Interviewer: The target is a Streptomyces tetratricopeptide repeat protein: MPSTWSERSPAPESLAAMARLPRACGRYELSFALCDRADATDRVMWTALARAATWRVMGDLDQAAAAFEDALRLDPANWSLYLDLADVRAEQGDFATAVGLVERGLAHAPHEVSLRAAGAAYRTRLSGSSDDLRALIVLAPELANITYRKLLIDYACAGTGLPRGLVAKARRIREN

The starting design is an 80-residue minibinder: MSEELKELKEILDEESFNEFMEFMEYIAKSDLDDDSEVDLLIKFYDYLSENGVGFKFLMSLMGYDHFSASYFEEFLELFE

Predicted structure:
């Protein structure tokens, strides 16, 4: 006969989804406790992703990257996880690794605008490529997430050796 | 208010958001152990789901910085 507790436990995907609730309120230990409950049932990609999000909000980028890598082991064809991990590497200042991760994501989703825009931004930051900055200027307005658009433009505009006119154009798109 | 809380407020109606905030304050003041707090949060989540805050709320709970159509379809399978 199953215990009352086990009969009432949500699926691990639901527990992972719930982990955002305490995270939003700064209750990080409770967020991880939900993830622990989920893992006790079954290991699914959604739980590793929830842990990664909590580490990232806490500013522990090494732990966030490790959790995104766990998620990728569970779902290695998921293009969004390559982007998530690339964004963490960019935040750590490792734009060479971030570009490589974006390219791996593009192998799974070649037309995904978020990957293409991130690749353009990170290559601009890494090497000062005017062609990549022009590509970002075209792609950035297509990004639905305004905060992410601003983030990518800020990374690109921090590159060196870029034409002043292109940088000014990118900054105007950032402000819209 | 944190950006995550602002997003939750947009997804939940005002009454449900206020209930969520009151619930989180209640458990923060409690002396419950972690397992008991998790049990109560699960019951609160069931309450919200039963009162029609389900689909958009569950999308927001997945904790993604980026959302895609493939995540959306995979996520929908959890409910069917």

Where do they meet?

Designer: The binder's helices cover a hydrophobic patch around target M18, L21, L30 and L34, while its acidic residues pair with target R20, R27 and R37. All structures and outcomes here are computed predictions, untested by experiment.

Interviewer: Should I expect the binder mutation E37→I to leave binding intact, or change it?

Designer: Change it, for the worse, the prediction says. E37, in helix 3, forms a salt bridge with target R27, which isoleucine cannot do. The variant has no reliable pose, so that explanation is an inference.

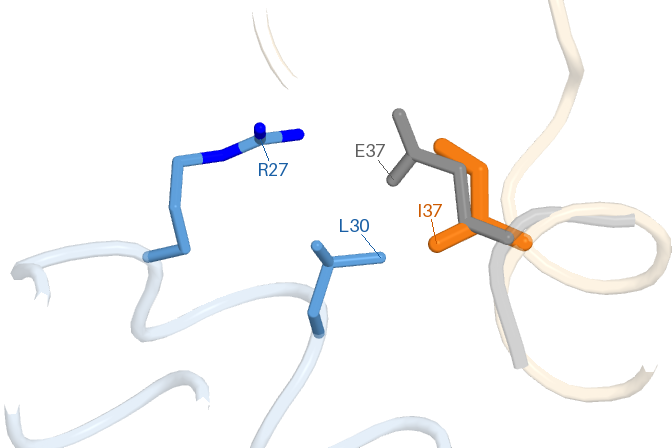
E37→I near target R27 and L30, with the old side chain gray, the new one orange and target residues blue. Here and below, any dashes link polar atoms that lie close in one sampled model; some don't hold up in repeat predictions, and the text doesn't count them.

Interviewer: Does the Y45→D variant still hold on as well?

Designer: No, it is predicted to hold less well. Both side chains reach target M18 from helix 3, but a small, charged aspartate probably suits methionine less than an aromatic ring does.

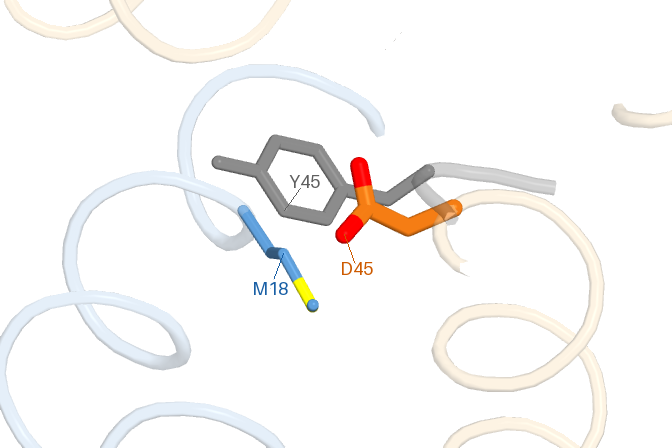
Y45→D beside target M18.

Interviewer: What would you expect from D65→S, H66→Q and A69→H together?

Designer: Expect stronger binding, probably, making this the running best. In this loop, position 69 gains contact with target W79 and L83, while 65 and 66 contribute little directly. Nearby, binder S68 meets target Y148, and binder Y71 meets target L49 and S80. The loop seems better seated, though no single mutation can take the credit.

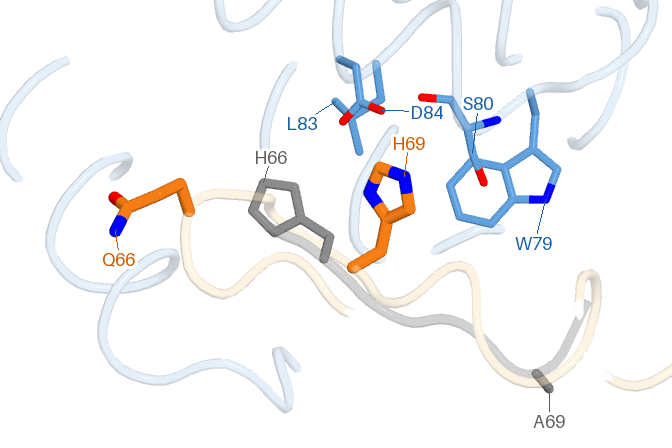
H66→Q and A69→H near target W79, S80, L83 and D84, with the old binder overlaid on the new pose.

Interviewer: Should adding F20→Y and L58→I change binding?

Designer: Yes, for the better, as modelled, and both carry forward. In helix 2, Y20 keeps the ring's contacts with target L21 and C25 and adds a hydrogen bond to that leucine's backbone. In helix 4, I58 newly rests against target S14, A17 and M18. Either could help, and the pose also shifts.

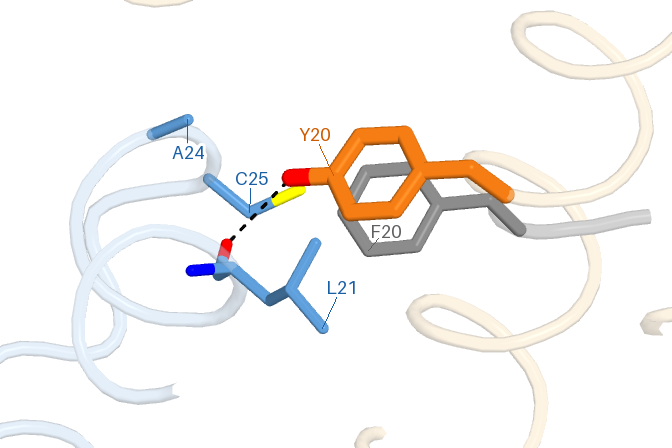
F20→Y beside target L21, A24 and C25.

Interviewer: With Y64→L and S68→P, does it hold as well as before?

Designer: Yes, about as well, by prediction. Neither loop residue has a firm target contact in the running best, so there may be little to lose. Neither mutation is kept.

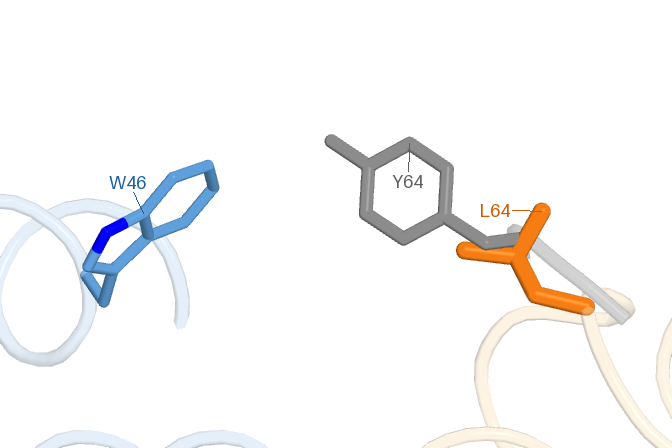
Y64→L near target W46.

Interviewer: What would you expect from V38→I and E50→L?

Designer: Expect much weaker binding. In helix 3, I38 adds target L30 and L34 to its neighbors A33 and R37, while L50 makes no lasting contact. The pose shifts and binder Y20 loses its hydrogen bond. Extra bulk may displace the helix, but the two effects cannot be separated.

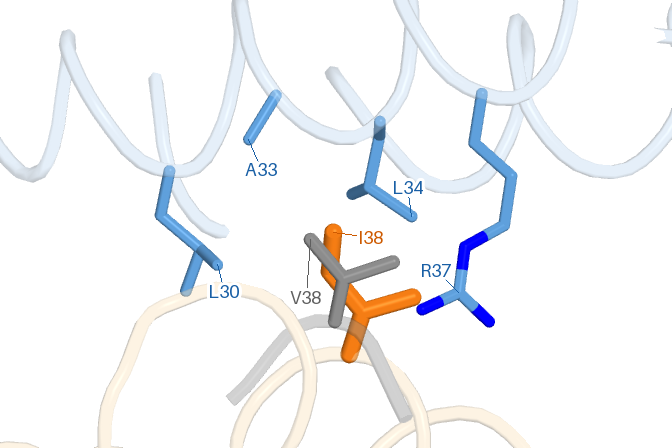
V38→I among target L30, A33, L34 and R37.

Interviewer: Would D34→I leave binding intact, or change it?

Designer: Change it, for the better, in the prediction, giving a new running best. The helix 3 aspartate sits near target E29, another negative charge. Isoleucine presumably relieves that repulsion, and it nestles against target E29, L30 and A33.

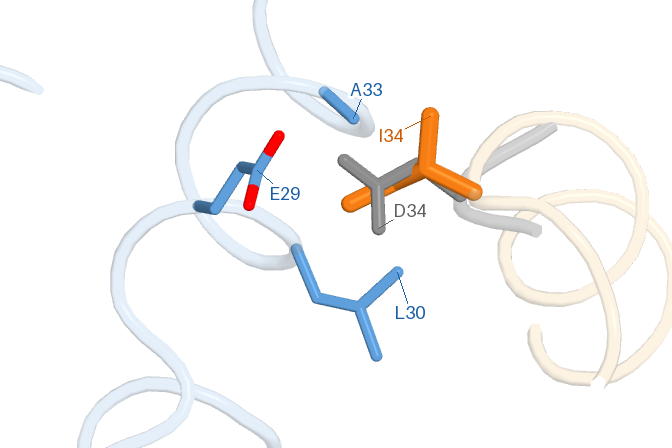
D34→I beside target E29, L30 and A33.

Interviewer: Does it hold as well with M59→K, Y64→L and Q66→F?

Designer: No, predicted binding weakens. Position 59 in helix 4 and the two loop positions at most graze the target, before or after. The cost may be indirect, since binder I58 loses target A17 and M18.

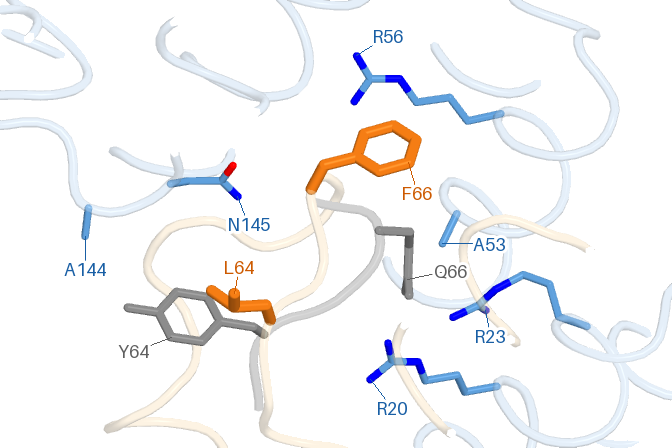
Y64→L and Q66→F with target R20, R23, A53, R56, A144 and N145.

Interviewer: What about pairing Y45→W with Q66→F?

Designer: Expect weaker binding, likely. W45 keeps target M18 and adds P10 and S14, but F66 finds no steady partner, and binder S68 loses a backbone hydrogen bond to target N145. This step shares Q66→F with the previous one, which is suggestive but inconclusive.

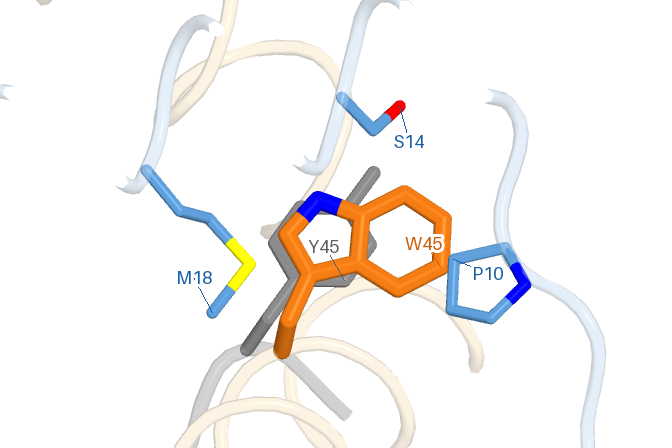
Y45→W beside target P10, S14 and M18.

Interviewer: Should D35→E and G52→E change binding?

Designer: Yes, for the worse, as computed. Position 35 in helix 3 trades a backbone hydrogen bond to target R37 for a salt bridge. Loop position 52 stays off the target, though losing glycine could strain the turn. The contacts don't settle the cause.

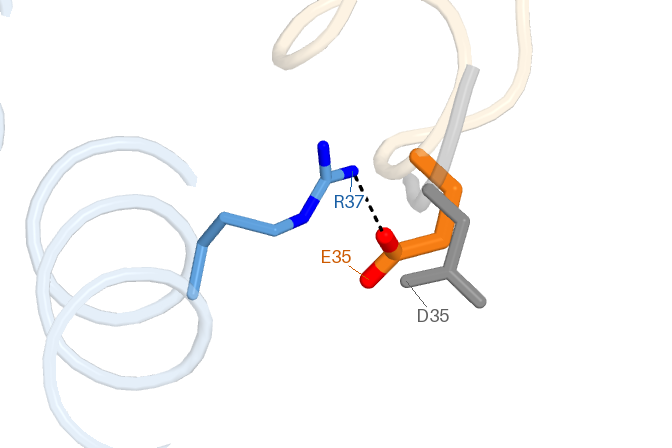
D35→E beside target R37.

Interviewer: Does the E4→W variant hold on as well?

Designer: No, far less well, the prediction says. In helix 1, E4 touches target A24, and tryptophan also reaches R20 and L21. However, binder E7 and L8 lose target R20, and binder S2 loses its hydrogen bond to target A24. The large ring probably crowds out its neighbors.

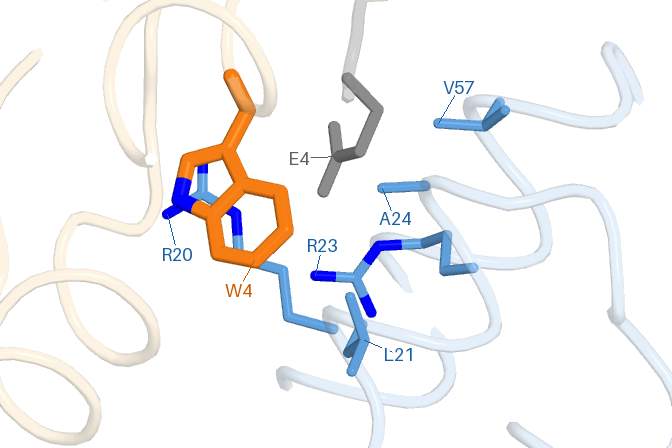
E4→W with target R20, L21, R23, A24 and V57.

Interviewer: What would you expect from Y45→W with S68→P?

Designer: Expect roughly unchanged binding, so the running best stays. W45 keeps target M18 and adds P10. Proline gives up the hydrogen bonds S68 now makes to target D87 and N145. Gain and loss may cancel, or both may be small.

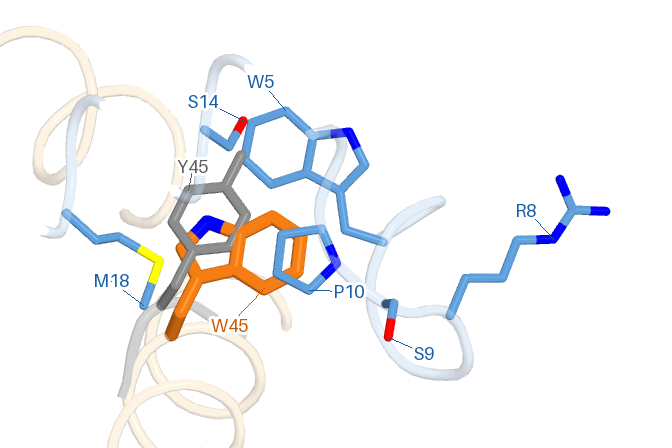
Y45→W with target W5, R8, S9, P10, S14 and M18.

Interviewer: Would E7→D and S70→A leave binding intact?

Designer: They change it for the worse, as modelled. D7 keeps the salt bridge to target R20, and loop residue A70 gains target W46 and S80. But the pose shifts, and binder I58 loses target A17 and M18, which may outweigh those gains.

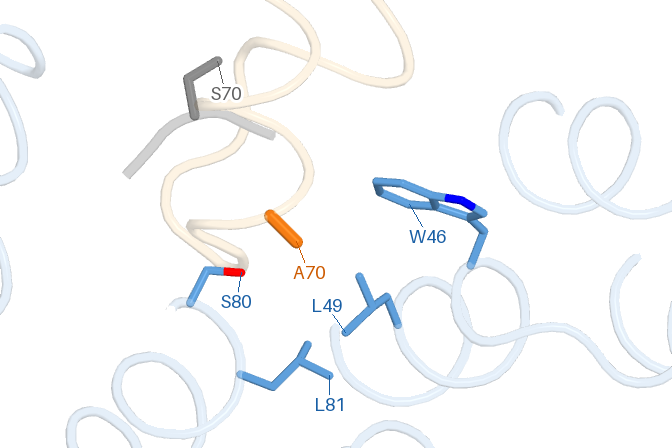
S70→A near target W46, L49, S80 and L81, with the old binder overlaid on the new pose.

Interviewer: Does it still hold as well with Y71→F and E74→A?

Designer: No, predicted binding is far weaker. Loop residue Y71 hydrogen-bonds to target D84 and the backbone of S80, and E74, in helix 5, to target N78. Both replacements still touch target W46 but lose those bonds, suggesting that polar groups anchor this region.

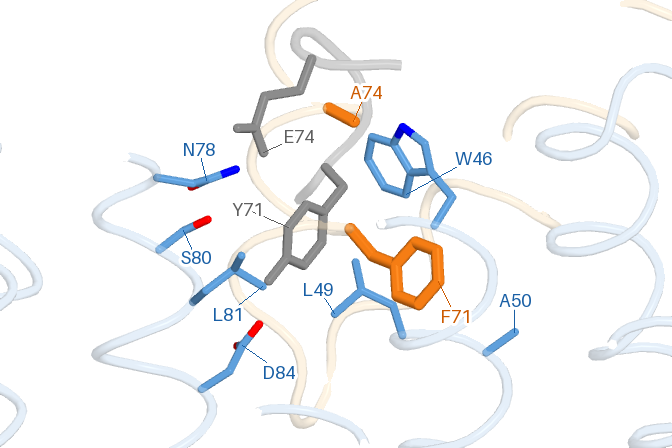
Y71→F and E74→A with target W46, L49, N78, S80 and D84.

Interviewer: What would you expect from Y45→W, F67→H and S68→P?

Designer: Expect weaker binding, likely. Since Y45→W with S68→P is about neutral, F67→H looks responsible in this combination. Phenylalanine lies against target L49, A53 and F68, whereas the more polar histidine leaves that hydrophobic patch for target L83 and Y148.

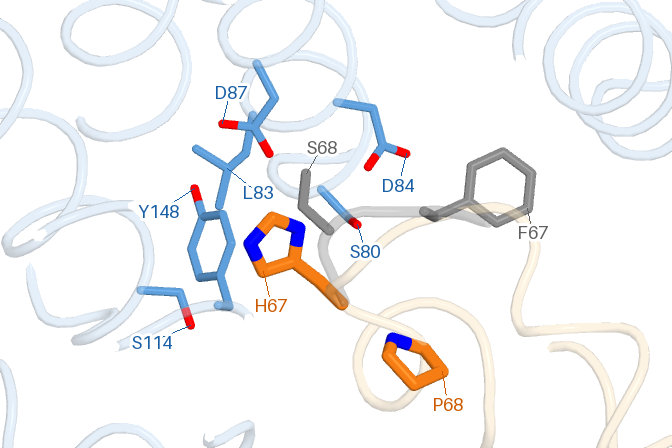
F67→H and S68→P near target L83, D84, D87 and Y148, with the old binder overlaid on the new pose.

Interviewer: Should L8→F, I34→L and D39→E change binding?

Designer: Yes, for the worse, by prediction. Binder F8 trades target R20 and A24 for L21, and binder L34 loses target A33. E39 keeps the salt bridge to target R37 but approaches the target's negatively charged E7. Any of these could contribute.

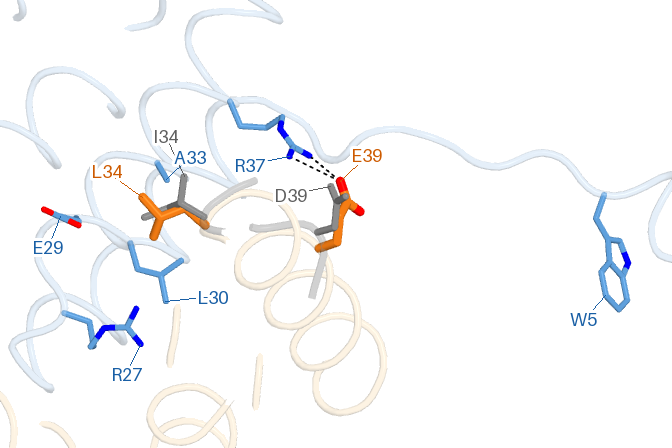
I34→L and D39→E with target E29, L30, A33 and R37.

Interviewer: Which design comes out best overall?

Designer: The one carrying F20→Y, D34→I, L58→I, D65→S, H66→Q and A69→H. It has a confidently modelled interface and is predicted to bind far better than the start: MSEELKELKEILDEESFNEYMEFMEYIAKSDLDIDSEVDLLIKFYDYLSENGVGFKFIMSLMGYSQFSHSYFEEFLELFE

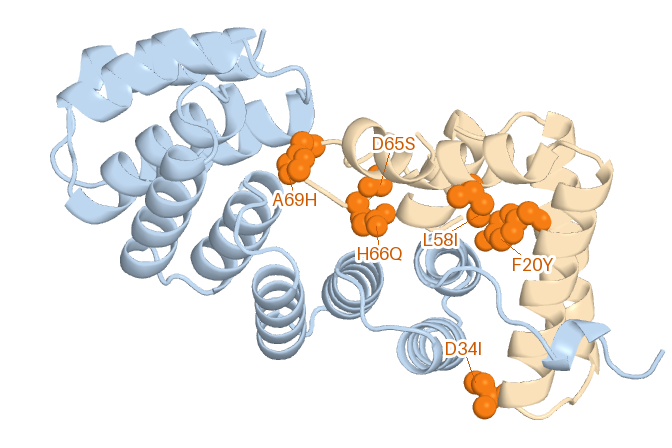
The final complex, with the target pale blue, the binder pale orange and mutated side chains as orange spheres.

Interviewer: So what does this target want from a binder?

Designer: In helix 3, the predictions favor isoleucine at 34 beside target E29, glutamate at 37 facing target R27, and an aromatic ring at 45 against target M18. Single mutations support each of these.

Combined mutations point less directly to binder Y20 and I58 around target L21 and M18, and to a loop with H69 against target W79 and hydrophobic F67 against target L49. They also favor keeping the hydrogen bonds of binder Y71 and E74.

The predictions discourage an acid at binder position 34 or 45, a bulky ring at 4 and, tentatively, extra bulk at 38 or phenylalanine at 66. A side chain that touches more of the target can still be a poor trade if its neighbors lose their contacts.